The binding site on this DUF721 domain-containing protein poses a mixed chemical problem. Its helices expose a stretch of nonpolar side chains with lysines and acidic residues beside them, so a partner has to cover a greasy surface while accommodating charges of both signs.

The target sequence is: MKTSSPKPFSSILETVIQNLGIGGKLKKAEAMDKWAEVVGEQIGRVTAPVRIEGETLVVHVTSSAWRNELVFLKKELITKVNNSVGQEIIKEIIFR

The starting design, a 79-residue minibinder, is: MTIKDIFRAAAEEFDGEAARIVSGITNEETKKAAKKELRRGFRRIVLRYLKEAGKTIPADMLDEYVSIVVDRFVKESLA

In silico complex, binder last:
């Protein structure tokens, strides 16, 4: 459906969002933004989400003591991240 | 306000500038220049909305998403 007038940039954004890939990418970005809220202030201060590769969230951890502890909390954190965006977007977390 | 909502608000604000930039495309050289200008302009507005909402997104994800929208916009504008 083409018109005689150019489509606004905002309408192109909506088309791109409806594409499964971009809609999902924006949801993943939202989950990363919410990481500190989800894990709490203490954990948030020693961690930073780096990227999501497929269904794996990569998180940098600045404290070796916390890295060891976070491994045991992995399943709980996965559930909390997914709940925060209302969708199961990750299945795994790697703490580095 | 979600990251998706931020992109929507930024795009609505960018509509006028985006239209002006693509109106100057006359050849492949100006098309490349327009894409750079579009990416810079939209990225700047998205970053401002992110800051105002207290949100962050990794720079490489932001740049990827901006490029996808801009490339599609230029393609549709020249169709």
């Amino acid at each position: 459906m083409k018109t005689s007038s150019p489509k606004p940039f905002s309408s192109i954004l909506e088309t791109v969002i409806q594409n499964l890939g971009i809609g999902g990418k924006l949801k993943k970005a939202e989950a990363m933004d919410k990481w500190a809220e989800v894990v709490g202030e203490q954990i948030g201060r020693v961690t930073a989400p780096v990227r999501i590769e497929g269904e794996t969230l990569v998180v940098h951890v600045t404290s070796s003591a916390w890295r060891n502890e976070l491994v045991f909390l992995k399943k709980e954190l996965i559930t909390k991240v997914n709940n925060s965006v209302g969708q199961e977007i990750i299945k795994e977390i790697i703490f580095r | 306000m979600t990251i998706k909502d931020i992109f929507r608000a930024a795009a609505e604000e960018f509509d006028g500038e985006a239209a002006r930039i693509v109106s100057g495309i006359t050849n492949e050289e100006t098309k490349k220049a327009a894409k750079k200008e579009l990416r810079r302009g939209f990225r700047r507005i998205v970053l401002r909305y992110l800051k105002e909402a207290g949100k962050t997104i990794p720079a490489d994800m932001l740049d990827e998403y901006v490029s996808i929208v801009v490339d599609r916009f230029v393609k549709e504008s020249l169709a």

All structures and effects on binding described here come from computation, and none has been checked by experiment. The binder meets the target mainly through helix 1, helix 3 and the loop preceding helix 3. Each trial applies one or more swaps to the baseline, the best design so far.

Trial 1 combines T2Q, Y65F and F73V. Binder T2 grazes target E30, Y65 lies against target K25 and L26 and hydrogen bonds to the K25 backbone, and F73 covers target F9 and I12. Predicted binding is essentially unchanged, and the baseline stays. Q2 remains peripheral, F65 trades the hydrogen bond for contact with target I22 and A29, and V73 keeps the same partners. Neither the hydroxyl at 65 nor the ring at 73 appears essential, although opposing effects could cancel.

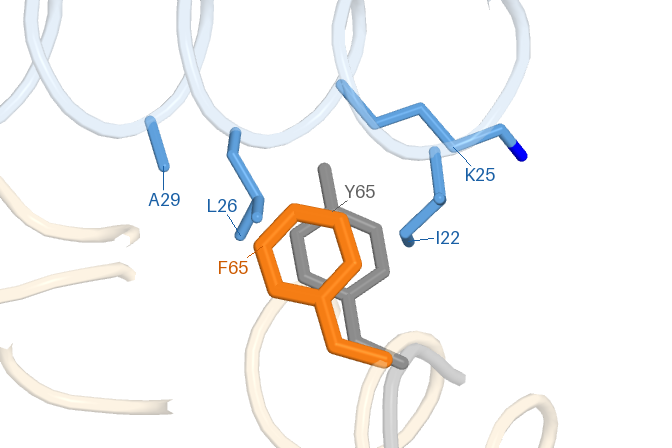
Y65F is shown near target I22, K25, L26 and A29, with the old side chain gray, the new one orange and target residues blue. Throughout, dashed lines are the polar contacts of just the one model drawn; the text follows the consensus of the predictions, so the two can differ.

Trial 2 pairs K55N with F73W. Binder K55 forms salt bridges with target E30 and D33, while F73 rests on target F9 and I12. The pair is predicted to destabilize the complex severely and is discarded. No reliable bound arrangement emerges, so lost charge pairing and an oversized ring are both possible causes.

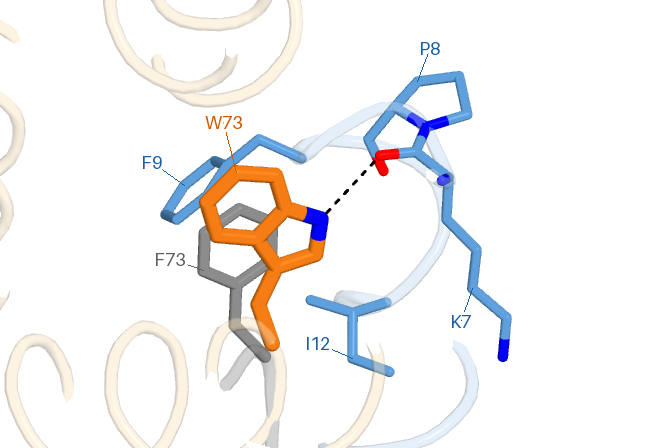
F73W is shown with target K7, P8, F9 and I12.

Trial 3 makes the single swap Y65I in helix 3, removing the ring that touches target K25 and L26 and its hydrogen bond to the K25 backbone. Predicted binding is improved, and Y65I enters the baseline. I65 contacts target K25, as does the side chain of binder E64 through new packing, and binder I3 reaches target D33. A compact aliphatic residue may let its neighbors settle better, even though binder F7 loses contact with target L13.

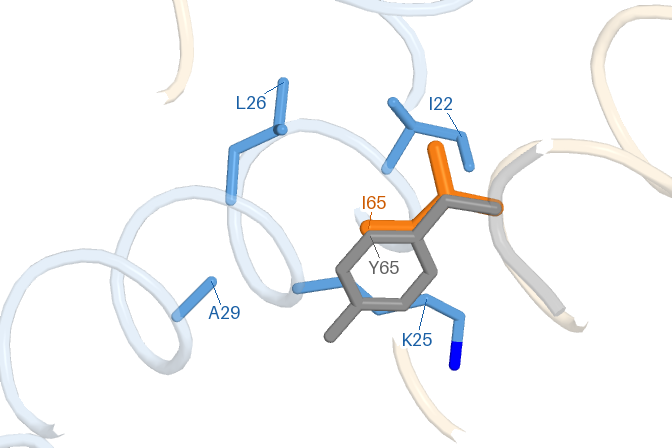
Y65I is shown beside target I22, K25, L26 and A29.

Trial 4 introduces D15N in helix 1, where the aspartate hydrogen bonds to the backbone of target F9 and S10 and to the S10 side chain. Predicted binding holds level, and the swap is not kept. N15 preserves these bonds, and binder E12 adds one to target S10. Hydrogen bonding seems to matter more here than charge.

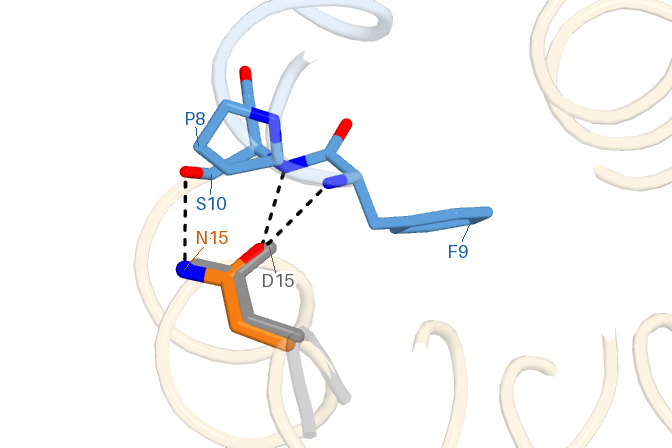
D15N appears with target P8, F9 and S10.

Trial 5 joins K55R and F73Y. In the current baseline, binder K55 pairs with target D33, and F73 sits on target F9 and I12. There is little change in predicted binding, so the baseline stands. Both new residues keep their predecessors' partners, as might be expected when charge and aromatic character are conserved.

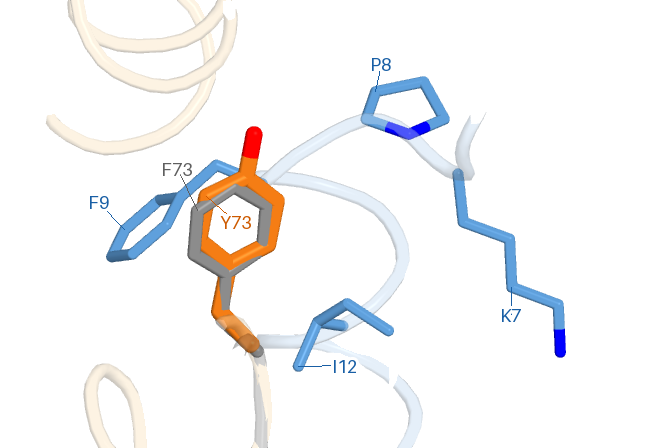
F73Y is drawn among target K7, P8, F9 and I12.

Trial 6 tests P58F with F73Y. Binder P58, in the loop, touches target M32, and F73 again lies against target F9 and I12. Predicted binding is about the same, and neither swap is retained. F58 extends from target M32 to P49, V50 and R51, while Y73 keeps the old contacts. The broader footprint brings no evident benefit in this combination.

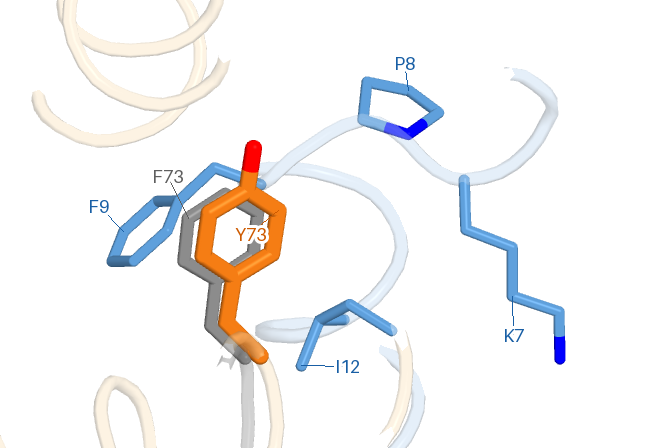
Target K7, P8, F9 and I12 are shown around F73Y.

Trial 7 combines E52Q, K55R and P58F. Binder E52 in helix 2 has no persistent target contact, K55 pairs with target D33, and P58 touches target M32. Together the swaps are predicted to boost binding, and all three are carried forward. R55 bridges target E30 and D33, F58 covers target M32 and V50, and binder T56 gains a hydrogen bond to D33. A better anchored loop is a plausible explanation. No single swap earns the credit, since K55R and P58F each made little difference alongside F73Y and E52Q is not tested alone.

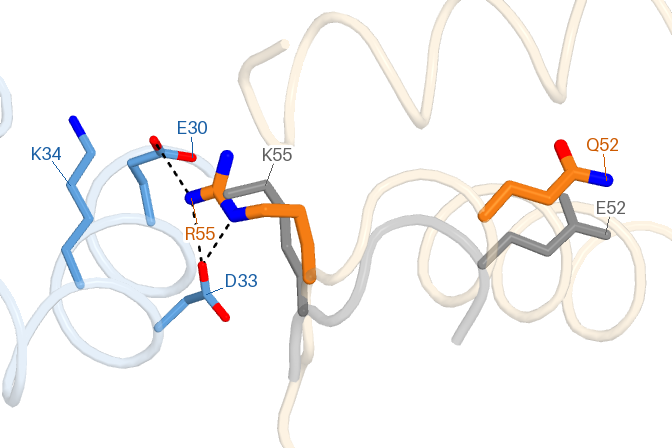
K55R and E52Q are shown with target E30, D33 and K34.

Trial 8 reverses a charge in helix 3 with E64R. The glutamate lies against target K25 and forms a salt bridge with it. The swap is predicted to diminish binding and is dropped. R64 still touches K25, but two positive groups are now close together, probably turning attraction into repulsion.

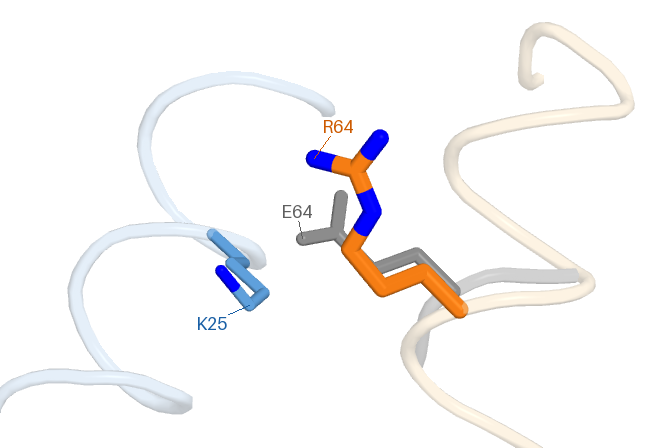
E64R is shown next to target K25.

Trial 9 applies R55I and E64D, at binder positions that form salt bridges with target E30 and D33 and with target K25, respectively. Predicted binding is reduced, leaving the baseline in place. D64 keeps its salt bridge, whereas I55 touches D33 without charge pairing and binder T56 loses a hydrogen bond to D33. The loop is the likelier source of the loss, though the shorter acid may contribute.

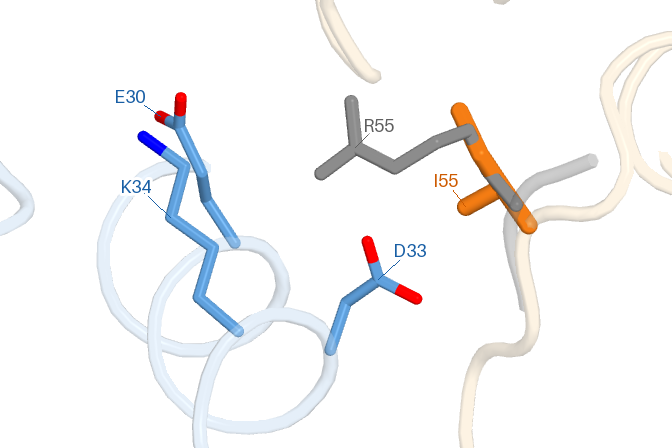
R55I appears beside target E30, D33 and K34.

Trial 10 alters the loop with R55E and F58I. Binder R55 pairs with target E30 and D33, and F58 covers target M32 and V50. Predicted binding falls sharply, and both swaps are rejected. I58 retains the same partners, but E55 puts a negative charge beside target D33. Repulsion in place of salt bridges probably accounts for much of the effect, although the swaps are not separated.

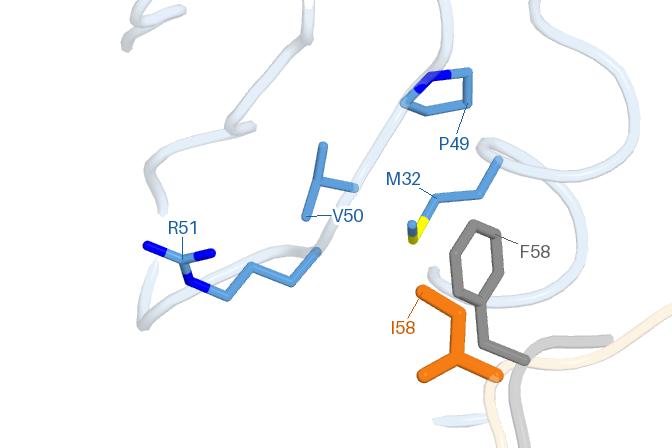
F58I is drawn with target M32, P49, V50 and R51.

Trial 11 makes the swap F7R in helix 1, where the phenylalanine rests against target L26. It is predicted to destabilize the complex greatly and is not kept. The model gives no dependable placement of the binder from which to read new contacts. A likely cause is the cost of putting a charged group into nonpolar surroundings.

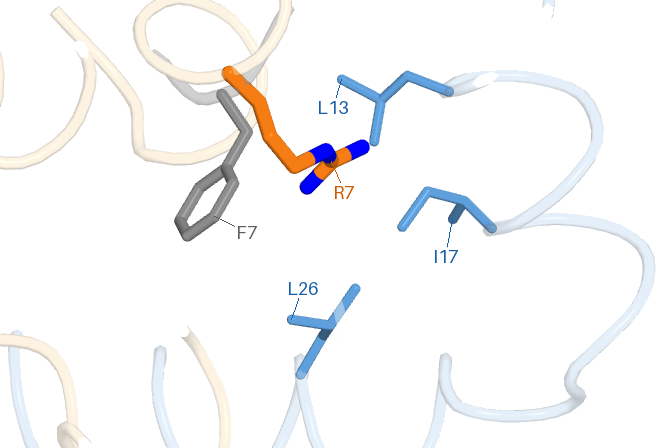
F7R is shown with target L13, I17 and L26.

Trial 12 places A79W at the binder's C terminus, where alanine only brushes target K2, T3 and S4. Predicted binding is effectively unchanged, and so is the baseline. W79 makes only glancing contact with target M1, K2 and T3, suggesting that there is no pocket here for a large ring to fill.

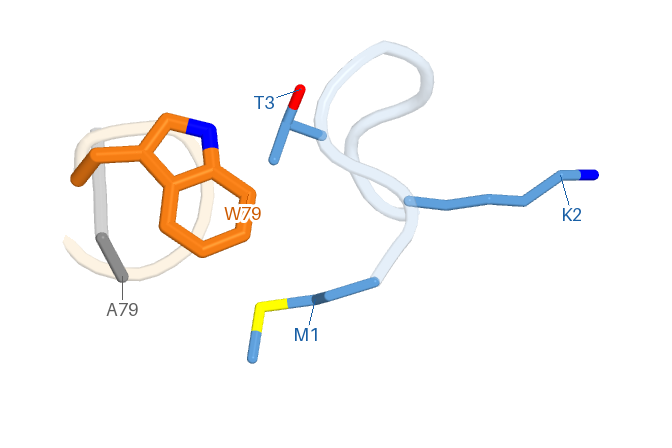
A79W appears near target M1, K2 and T3.

Trial 13 couples F42Y in helix 2 with R72E in helix 3. Binder F42 touches target F9, and R72 lies along target I12 and V16. The pair is predicted to stabilize the complex, and both swaps join the baseline. The new residues keep those partners, and binder I65 gains contact with target I22. These contacts neither clearly explain the gain nor show which swap is responsible.

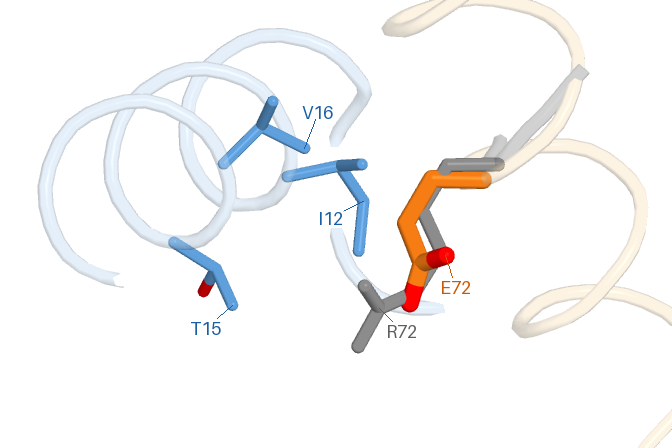
R72E is shown alongside target I12, T15 and V16.

Trial 14 tests T56N in the loop, where threonine holds target D33 through a backbone hydrogen bond and a side-chain one. Predicted binding is reduced, so T56 stays. N56 keeps only the backbone bond, and binder I65 loses contact with target I22. The threonine hydroxyl seems better placed for D33 than the longer amide.

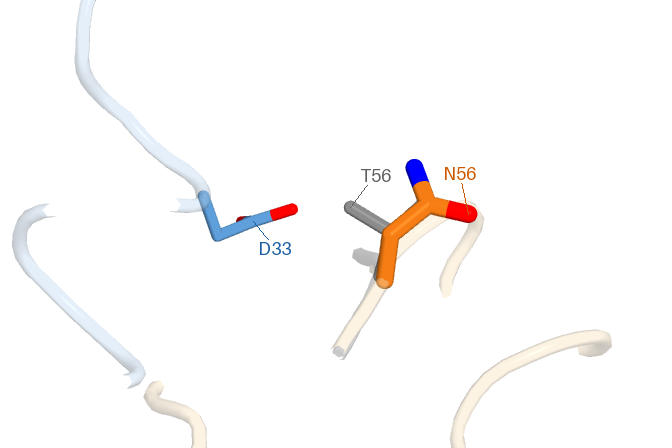
T56N is drawn with target D33.

Trial 15 restores the original tyrosine through I65Y. The isoleucine at this stage contacts target I22, K25 and L26. The reversal is predicted to diminish binding, and I65 is retained. Y65 touches the same residues and recovers the hydrogen bond to the K25 backbone, but binder I68 loses contact with target I22. As in trial 3, the fit of the smaller side chain appears to outweigh that bond.

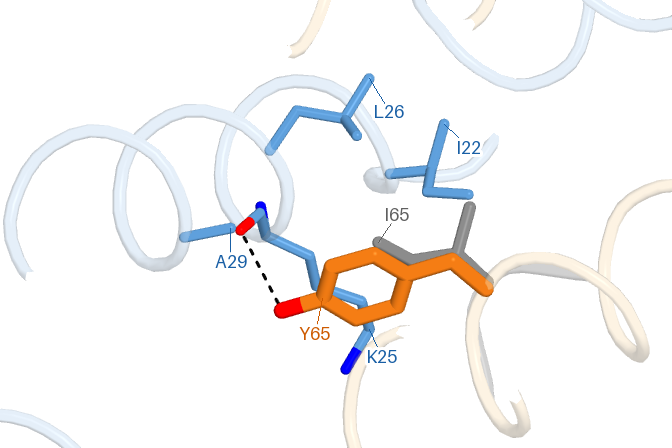
I65Y is shown among target I22, K25, L26 and A29.

Trial 16 combines R8H, E64W and A79D. Binder R8 forms a salt bridge with target E14, E64 forms one with target K25, and A79 skims target K2. Predicted binding is greatly reduced, and the set is discarded. H8 touches target L13 and hydrogen bonds to E14, W64 lies on target I22 and K25, and D79 has no lasting contact. Losing both salt bridges is the probable cause, with the share of each unresolved.

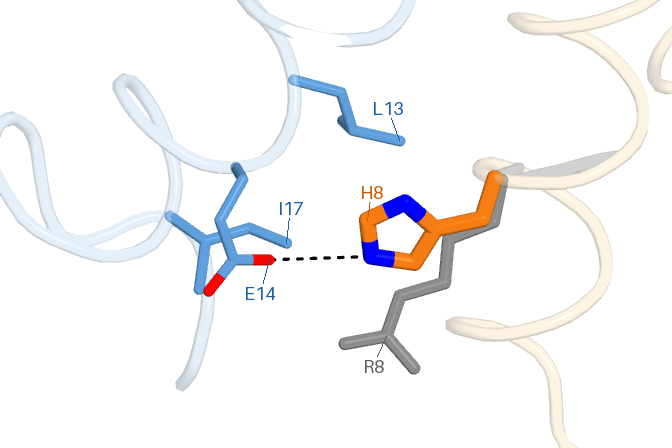
R8H appears with target L13, E14 and I17.

Trial 17 brings together Y42G, F58M and I65T. Binder Y42 touches target F9, F58 covers target M32 and V50, and I65 meets target I22, K25 and L26. The combination is predicted to destabilize the complex severely, and the baseline holds. The bound arrangement is too uncertain to assign contacts. Less nonpolar bulk and a helix-weakening glycine could both contribute.

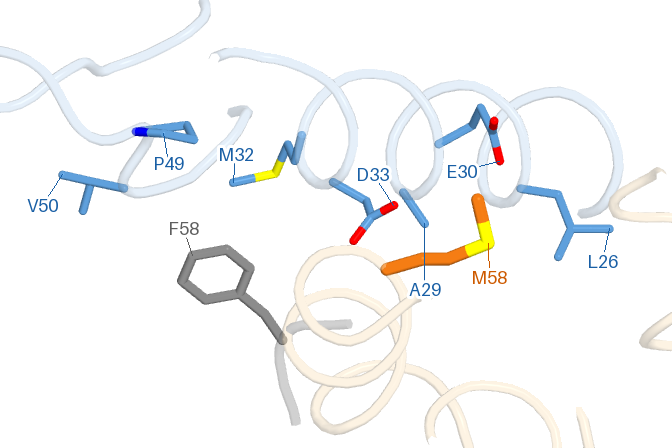
F58M, laid onto the earlier design's pose, is shown with target residues including A29, M32, P49 and V50.

Trial 18 makes the single swap E64Y, replacing the binder glutamate that pairs with target K25. A large drop in predicted binding follows, and E64 stays. Y64 rests on target I22 and K25 without a salt bridge. Elsewhere, binder R55 loses its bridge to target E30 and binder M61 loses contact with target M32, although other packing contacts appear. Together with trials 8 and 16, this suggests that packing cannot replace the negative charge at position 64.

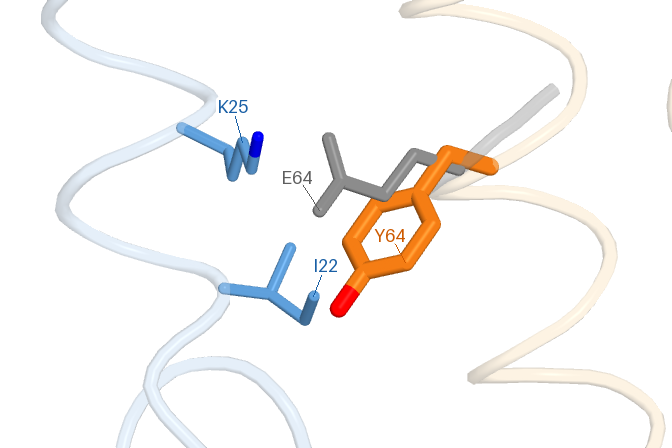
E64Y is drawn beside target I22 and K25.

Trial 19 reverses a charge in helix 1 with K4E. The lysine lies against target I17 and L26. The swap is predicted to boost binding and is adopted. E4 keeps both partners, and binder R8 gains contact with target L13, but that contact also appears in trials 14, 15 and 18 and is a poor explanation by itself. A more favorable long-range interaction with the target's lysines is possible, though no new salt bridge forms.

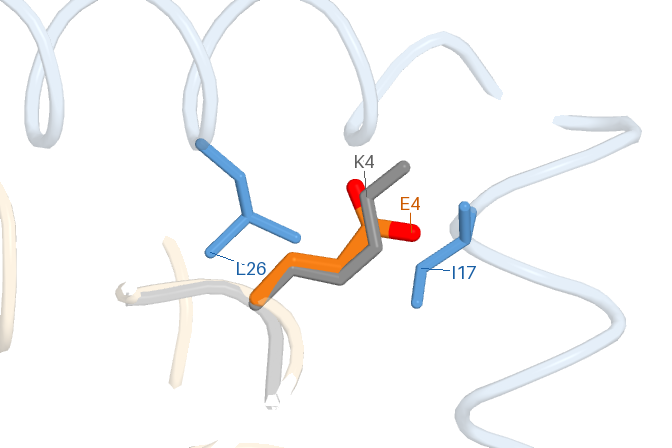
K4E is shown with target I17 and L26.

The best design overall carries K4E, F42Y, E52Q, K55R, P58F, Y65I and R72E. Its predicted binding is greatly improved over the start, and its interface is modeled with confidence.

Its sequence is: MTIEDIFRAAAEEFDGEAARIVSGITNEETKKAAKKELRRGYRRIVLRYLKQAGRTIFADMLDEIVSIVVDEFVKESLA

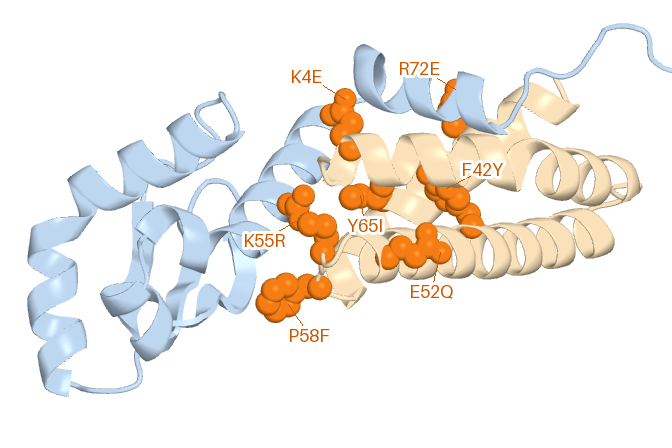
The whole final complex is shown with the target pale blue, the binder pale orange and the side chains that differ from the start as orange spheres.

Against this target, the predictions favor a nonpolar core bordered by matched charges. Binder A11, F14, A18, Y42, V69, V70 and F73 surround target F9, and binder F7 supplies a nonpolar contact to target L26. Position 65 does better with isoleucine than tyrosine against target I22, K25 and L26. Phenylalanine at 58 covers target M32 and V50, though its separate benefit is unproven.

At the edges, the predictions favor an acid at binder position 64 facing target K25, a positive residue at 55 facing target E30 and D33, and threonine at 56 to hydrogen bond with D33. Arginine at 8 probably helps opposite target E14, while either aspartate or asparagine at 15 serves the backbone of target F9 and S10. Glutamate is preferred to lysine at 4, and Y42 and E72 are favored as a pair. The models argue against arginine at 7, a positive or aromatic residue at 64, and combinations that remove the positive charge at 55 or shrink several packing residues at once. Extra bulk at the C terminus offers no predicted gain.